The target is a pectinesterase inhibitor domain-containing protein from Lamiales: MAYSNATDTRDYIASKIKSGGGKPETLRGLKKCLGYYEEAVRILAEMLGNLDSETFSGLDKLSVEAEGYPRACEKRFGGRSPITTRNDNLIKLANICYVVALLYEYH

The starting binder is a nanobody, numbered sequentially along its chain: QVQLQESGGGLVQAGGSLRLSCAASGRTSSFFATGWYRQAPGKERELVATITSRGGTNYADSVRGRFTIARDNAKNTVYLQMNSLNPEDTAVYYCNALEISLELLAHYWYWGQGTQVTVSS

Modelled complex:
């Protein structure tokens, strides 16, 4: 869920940048957010790979790191990004990943 | 309103057994996971065992092989069978449950009030 949500938003941002609409400062902010979402996708892919190999240690730290990227994107726009809802949704999904990771912390 | 009630605690001699029960009341929702935690005096609360809605179980290393977690869905009750108890198992044992809503992008923790387990030497 969180991985597919992050990849959907990455692709949405890329599409908005490619269309070239909007003000130059908004396009610069979206390019920065694209980078943040690429890092979030990488972290979430690492988490999926760890689950596949039954490696559960560190998932809580990876979940916190994944939460940080949509927060950084929103902060880049002063809390009023063109993708505020998408950022908030990924933050919430990452937090769900965090609480699930706590169930496995002692394995 | 979801409520969890633990029972089955008490005083037991080392090497003995106890079975704890965690009965859920209120909404008949499926929890993502239900578990047992414990807290000894002066120590941090620690995970003992969890069981997921699909039946997967996980145990802390200190209890693996001695404790068994099981669920009876008909009674909305999760059990912790504790065998071969030793004084280090003395703690307040808490039941908890995790509910996840992907529709609301939210999670909810529910906790019981705890039941004391005391293992004498």
């Amino acid at each position: 869920m969180a991985y597919s949500n992050a990849t959907d938003t990455r692709d949405y941002i890329a599409s908005k940048i490619k269309s070239g609409g909007g003000k130059p400062e908004t396009l610069r902010g979206l390019k920065k957010c694209l980078g943040y979402y690429e890092e979030a996708v990488r972290i979430l892919a690492e988490m999926l790979g760890n689950l596949d190999s039954e490696t559960f240690s560190g998932l809580d730290k990876l979940s916190v790191e994944a939460e940080g990227y949509p927060r950084a994107c929103e902060k880049r726009f002063g809390g009023r990004s063109p993708i505020t809802t998408r950022n908030d949704n990924l933050i919430k999904l990452a937090n769900i990943c965090y609480v699930v990771a706590l169930l496995y912390e002692y394995h | 309103q979801v409520q969890l009630q633990e029972s089955g605690g008490g005083l037991v001699q080392a090497g003995g057994s106890l079975r704890l029960s965690c009965a859920a009341s209120g909404r008949t929702s499926s929890f993502f996971a239900t578990g047992w935690y414990r807290q000894a005096p002066g120590k941090e609360r620690e995970l003992v065992a969890t069981i997921t809605s699909r039946g997967g179980t996980n145990y802390a290393d200190s209890v693996r092989g001695r404790f068994t977690i099981a669920r009876d869905n008909a009674k909305n009750t999760v059990y912790l069978q504790m065998n071969s108890l030793n004084p280090e198992d003395t703690a307040v044992y808490y039941c908890n449950a995790l509910e996840i809503s992907l529709e609301l992008l939210a999670h909810y923790w529910y906790w019981g009030q705890g039941t004391q387990v005391t293992v004498s030497s």

Every structure and binding change here comes from a model's prediction, not from measurement.

Computationally, the binder carrying tyrosine in place of Phe32, serine in place of Ala33, serine in place of Tyr59 and isoleucine in place of Leu102 binds less favorably than the starting sequence. Neither can be placed reliably on the target, so no contact explains the difference. The start remains the parent sequence.

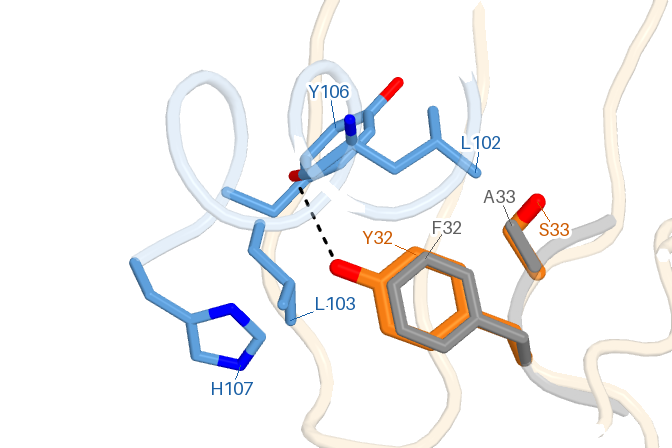
Tyrosine and serine in place of binder Phe32 and Ala33, overlaid near target Leu103 and Tyr106, with old side chains gray, new ones orange and target residues blue. The close-ups each come from a single predicted structure, whose polar contacts are dashed; the discussion ignores those that don't recur across predictions.

Assuming the binder acquires methionine in place of Leu105, the predicted complex is less stable. This CDR3 substitution trades a branched hydrophobic side chain for a more flexible one, but the pose stays uncertain and the cause unclear. Leucine stays.

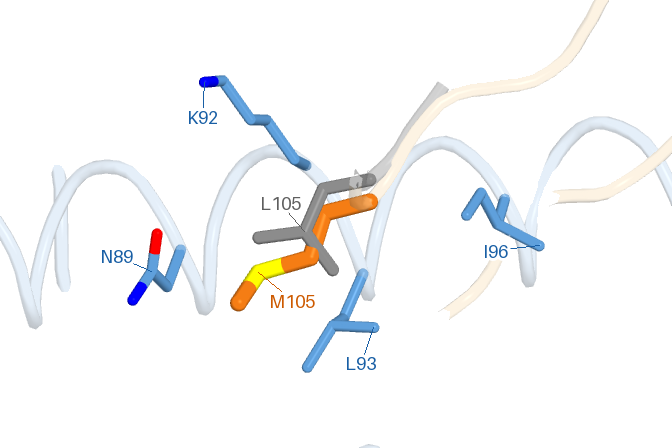
Methionine in place of binder Leu105, with target Asn89, Lys92, Leu93 and Ile96.

Lysine in place of Gly56 improves predicted affinity. The binder now settles into a defined pose, where this CDR2 lysine lies against target Glu54 and Tyr104 and its backbone hydrogen-bonds to Tyr104. Lysine probably helps by supplying a contact surface that glycine lacks, along with a positive charge near an acidic loop. This candidate becomes the parent sequence.

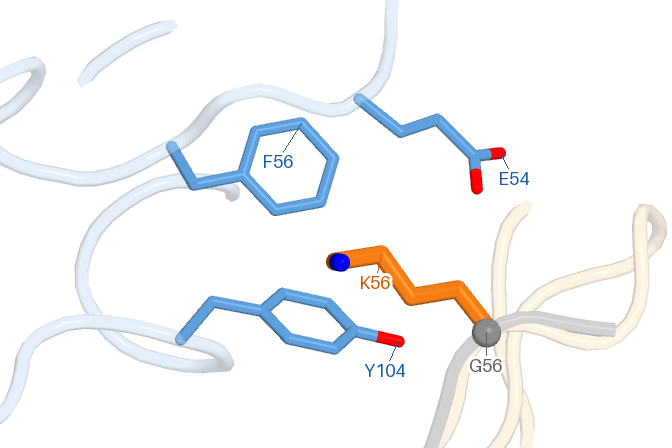
Lysine in place of binder Gly56, overlaid beside target Glu54, Phe56 and Tyr104.

With valine in place of Thr57, modelled binding is impaired. The threonine only grazes target Tyr104, and valine makes no lasting contact. Nearby in CDR2, Thr52 loses its hold on target Glu54, and Arg54 its hydrogen bond to the backbone of target Asp52. Although binder Leu105 gains contact with target Leu93, the removed hydroxyl may have been supporting the CDR2 loop. Threonine is retained.

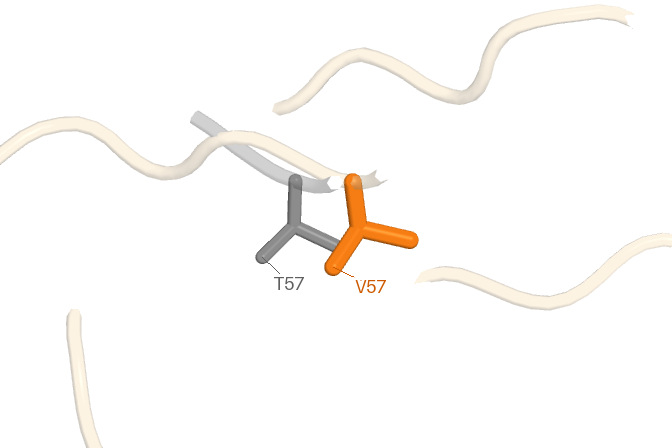
Valine in place of binder Thr57, with no target residue close enough to draw.

The binder carrying glutamine in place of Phe32 is computed to bind far less favorably than the parent sequence. In CDR1, the phenylalanine rests against target Phe56 and Val100; with glutamine, the pose becomes unreliable. A polar amide is probably a poor substitute for an aromatic ring on this greasy patch, and the candidate is dropped.

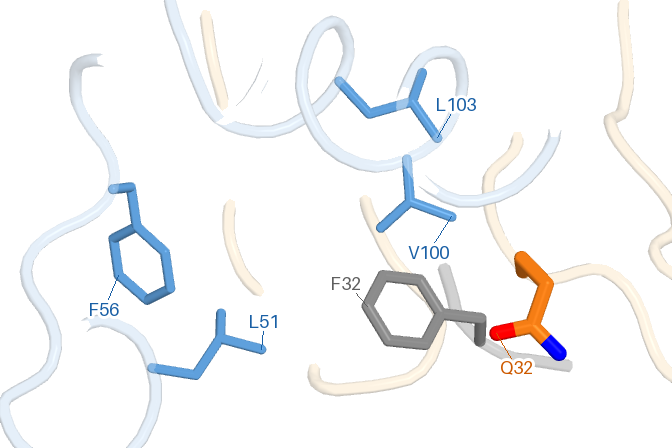
Glutamine in place of binder Phe32, with target Leu51, Phe56, Val100 and Leu103.

If the binder acquires tyrosine in place of Phe32, valine in place of Thr50, tyrosine in place of Arg54 and threonine in place of Leu102, the complex is expected to be much less stable. No dependable pose remains. The candidate gives up Arg54's salt bridge to target Asp52 and brings a hydroxyl to the hydrophobic patch at position 32. Either could hurt, but the four substitutions cannot be separated, and none is kept.

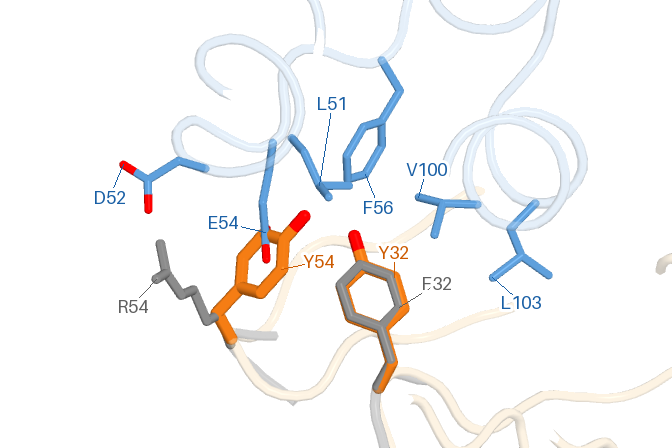
Tyrosines in place of binder Phe32 and Arg54, overlaid near target Asp52, Glu54, Phe56 and Val100.

Lysine in place of Thr52 sharply weakens predicted affinity. This threonine fits against target Glu54 and Tyr104 and hydrogen-bonds to Glu54. A positive charge might seem a good match for the glutamate, yet the binder loses its defined position, suggesting that the site needs a short hydrogen-bonding side chain. The parent sequence stands.

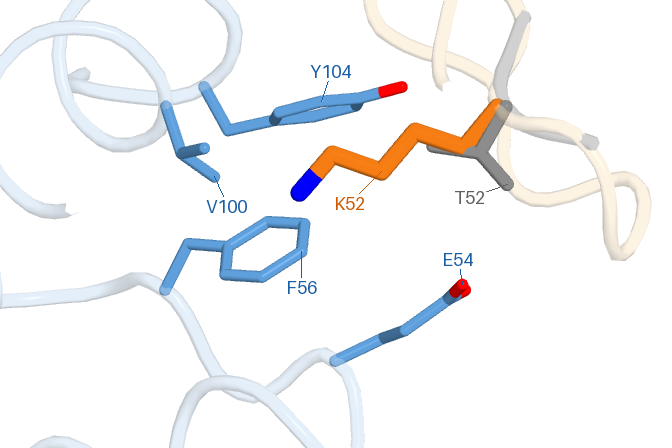
Lysine in place of binder Thr52, overlaid near target Glu54, Phe56 and Tyr104.

With leucine in place of Phe32, aspartate in place of Asn58, valine in place of Ile100 and tyrosine in place of Ser101, predicted binding is severely impaired. The model cannot place this candidate with confidence. It loses the ring at position 32 and shortens the side chain touching target Ile96. Aspartate also cannot donate the hydrogen bond that Asn58 appears to offer the backbone of target Leu103. Any of these could contribute, and all four substitutions are discarded.

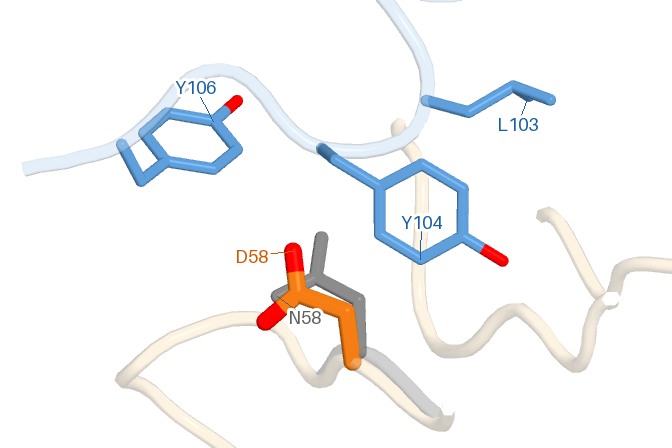
Aspartate in place of binder Asn58, overlaid near target Leu103, Tyr104 and Tyr106.

Computationally, the binder carrying threonine in place of Ala33, proline in place of Ile51, glycine in place of Arg54 and methionine in place of Leu98 binds far less favorably. Its pose is again uncertain. Glycine removes the salt bridge to target Asp52, proline may distort the base of CDR2, and methionine alters the side chain resting on target Val99. No single culprit can be identified, and the parent sequence is unchanged.

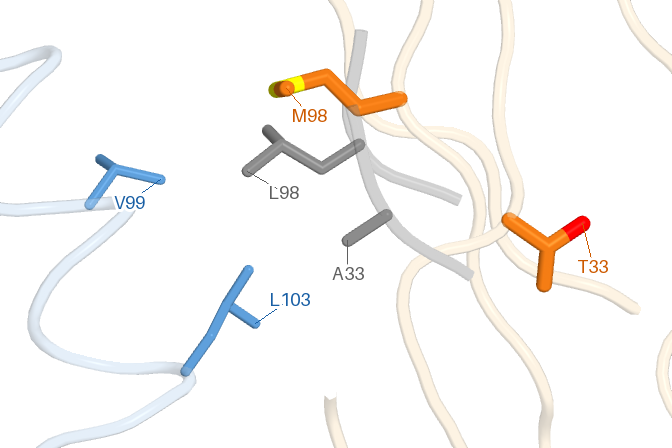
Methionine and threonine in place of binder Leu98 and Ala33, overlaid near target Val99 and Leu103.

Assuming the binder acquires valine in place of Thr52, the modelled complex is much less stable. Valine has nearly threonine's shape but cannot hydrogen-bond to target Glu54, and the defined pose disappears. Together with the lysine result, this suggests that both small size and the hydroxyl matter here. Threonine stays.

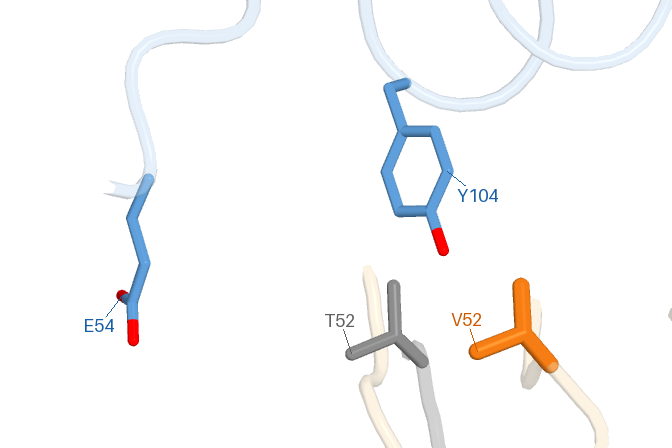
Valine in place of binder Thr52, with target Glu54 and Tyr104.

Combining lysine in place of Asn58, glutamate in place of Ala106, tyrosine in place of His107 and aspartate in place of Trp109 leaves predicted affinity about as it is. Lys58 still touches target Tyr104 but loses the hydrogen bond to the Leu103 backbone, and Asp109 gives up tryptophan's contacts with target Val99 and Leu103. Meanwhile, Tyr107 spans target Ile96 and Val99, and CDR2 adds hydrogen bonds to target Glu54. Gains and losses may cancel, and the candidate is not adopted.

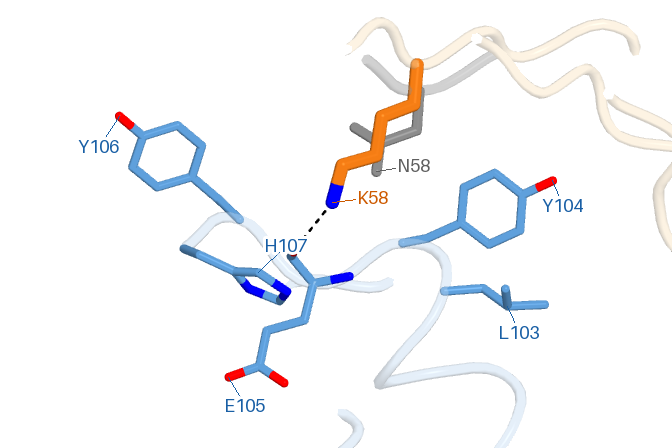
Lysine in place of binder Asn58, with target Leu103, Tyr104, Glu105 and Tyr106.

With arginine in place of Lys56, isoleucine in place of Leu98, arginine in place of Leu102 and phenylalanine in place of Trp109, computed binding is greatly impaired. No reliable pose emerges. Three substitutions are conservative, while the one at 102 puts a charge where leucine brushes hydrophobic target Leu93 and Ile96. That makes it a plausible but unproven cause. None carries forward.

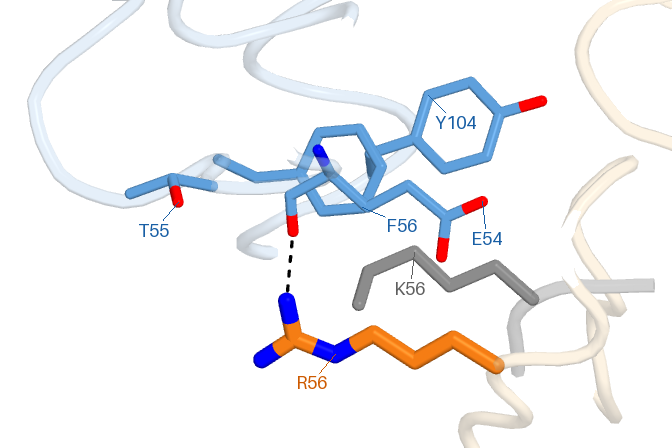
Arginine in place of binder Lys56, with target Glu54, Thr55, Phe56 and Tyr104.

The binder carrying only glutamate in place of Ala106 is predicted to bind more favorably than the parent sequence. Like alanine, the glutamate merely skims target Ile96, so its own contacts do not explain the gain. Its CDR3 neighbors do change: Leu102 now rests against target Leu51, and Leu105 against target Leu93. The glutamate may help indirectly, by seating these leucines better. This is the new parent sequence.

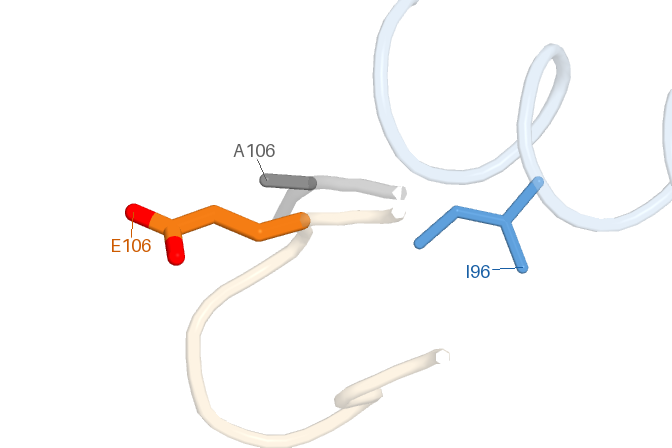
Glutamate in place of binder Ala106, with target Ile96.

If the binder acquires serine in place of Ala33, the complex is expected to be much less stable. Either residue makes only glancing contact with target Leu103, but with serine, binder Phe32 parts from target Phe56 and binder Thr52 loses its hold on target Glu54. In this sequence, the hydroxyl finds no partner on the target and seems to unsettle two important contacts. Alanine is retained.

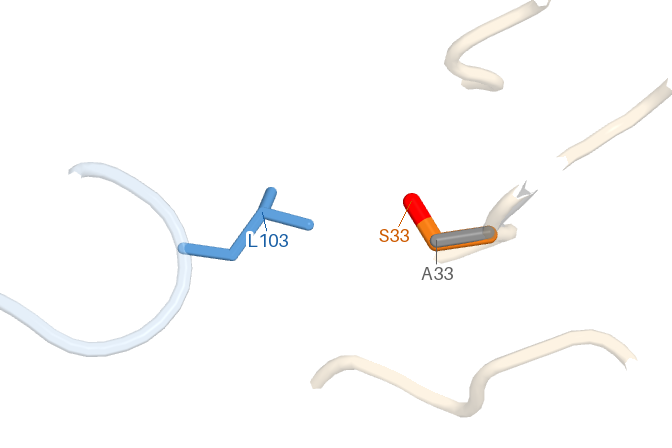
Serine in place of binder Ala33, overlaid beside target Leu103.

Introducing leucine in place of Ile100, glutamate in place of Leu102, tyrosine in place of His107 and histidine in place of Trp109 greatly weakens predicted affinity. Leu100 keeps its contact with target Ile96, but Glu102 leaves target Leu51 and Ile96 for Met1. Tyr107 touches only target Val99, which His109 scarcely reaches. Binder Phe32 and Thr52 lose contacts too. The combined loss of hydrophobic contact in CDR3 probably loosens the whole interface, and the candidate is set aside.

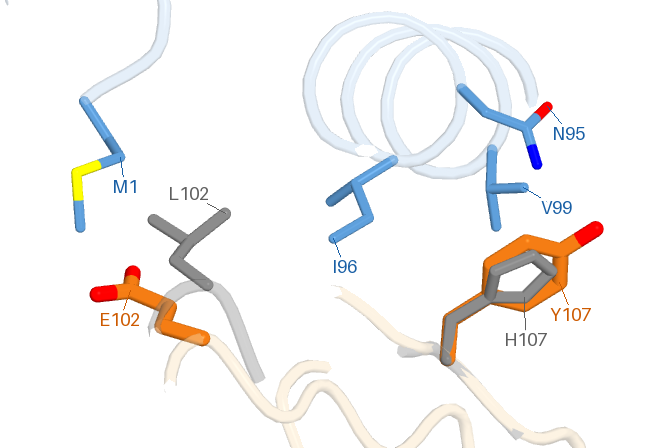
Tyrosine and glutamate in place of binder His107 and Leu102, overlaid near target Met1, Ile96 and Val99.

With threonine in place of Phe32, methionine in place of Ala33, valine in place of Leu102 and threonine in place of Trp109, modelled binding is severely impaired. The pose becomes uncertain. Three large side chains shrink at once, which likely uncovers much of the hydrophobic surface formed by target Leu51, Phe56, Ile96, Val99, Val100 and Leu103. The parent sequence stands.

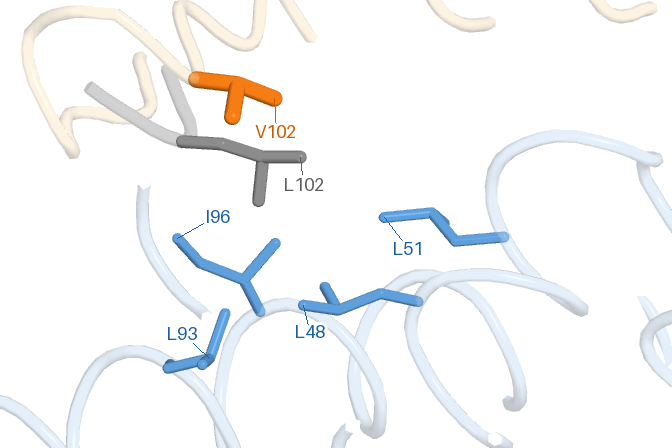
Valine in place of binder Leu102, overlaid near target Leu48, Leu51, Leu93 and Ile96.

Computationally, the binder carrying tryptophan in place of Phe32, tyrosine in place of Asn58, valine in place of Leu98 and histidine in place of Leu105 binds far less favorably. It has no trustworthy pose. Tryptophan may be too bulky for the phenylalanine's site, and histidine may fit poorly where leucine lies along target Asn89, Lys92 and Leu93. The effects cannot be untangled, and none of the substitutions is kept.

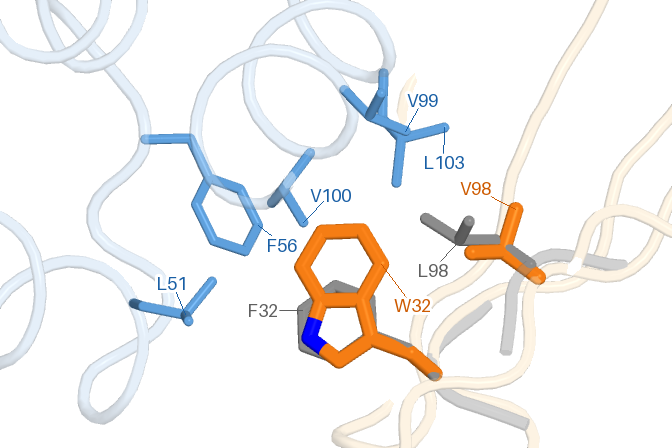
Tryptophan and valine in place of binder Phe32 and Leu98, overlaid near target Phe56, Val99, Val100 and Leu103.

Assuming the binder acquires serine in place of Ala33, methionine in place of Thr34, lysine in place of Asn58 and tyrosine in place of His107, the predicted complex is more stable. Ser33 now hydrogen-bonds to target Tyr104, as do binder Thr50 and the backbone of Ile51. Lys58 bonds to the backbones of target Leu103 and Glu105 and lies against Tyr104 and Tyr106. Tyr107 keeps histidine's contacts, while Met34 makes no steady contact.

This polar network seems to outweigh the contacts lost by binder Lys56 with target Tyr104, and by Leu98 and Trp109 with target Val99. Serine alone was harmful at 33, so its effect evidently depends on its companions, and credit belongs to the combination. All four enter the parent sequence.

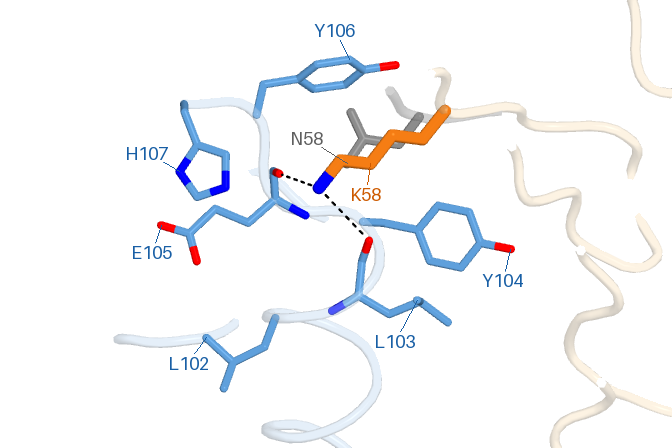
Lysine in place of binder Asn58, with target Leu103, Tyr104, Glu105 and Tyr106.

Valine in place of Ile51 leaves predicted affinity essentially unchanged. This residue hydrogen-bonds to target Tyr104 through its backbone, which valine does equally well. Binder Trp109 regains contact with target Val99, while Arg54 loses a salt bridge to target Glu54. Isoleucine stays.

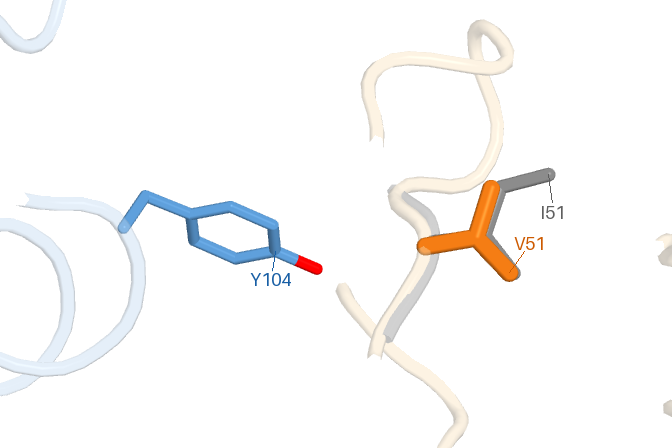
Valine in place of binder Ile51, with target Tyr104.

The best design therefore carries Ser33, Met34, Lys56, Lys58, Glu106 and Tyr107. It has a confidently modelled interface and is predicted to bind far better than the start: QVQLQESGGGLVQAGGSLRLSCAASGRTSSFFSMGWYRQAPGKERELVATITSRGKTKYADSVRGRFTIARDNAKNTVYLQMNSLNPEDTAVYYCNALEISLELLEYYWYWGQGTQVTVSS

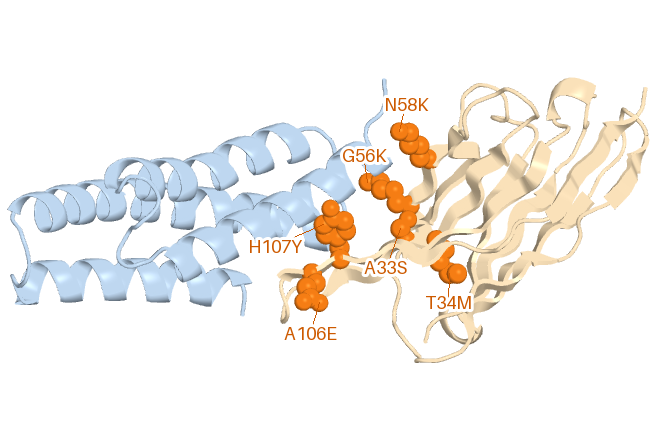
The final complex, with the target pale blue, the binder pale orange and side chains that differ from the start as orange spheres.

The predictions favor a binder that covers this target's hydrophobic helical surface and hydrogen-bonds to the loops beside it. Phenylalanine suits binder position 32, against target Leu51, Phe56 and Val100. In CDR3, Ile100, Leu102, Leu105, Tyr107 and Trp109 supply large nonpolar surfaces along target Leu93, Ile96, Val99 and Leu103, apparently helped indirectly by Glu106.

On the polar side, the predictions favor threonine at 52 to bond with target Glu54, and the positive Arg54 and Lys56 near target Asp52 and Glu54. Small hydroxyl side chains at 33 and 50 engage target Tyr104, while Lys58 reaches the neighboring backbone. They argue against replacing Phe32, Thr52 or Thr57, against adding Ser33 on its own and, more tentatively, against removing Arg54 or putting a charge at binder position 102.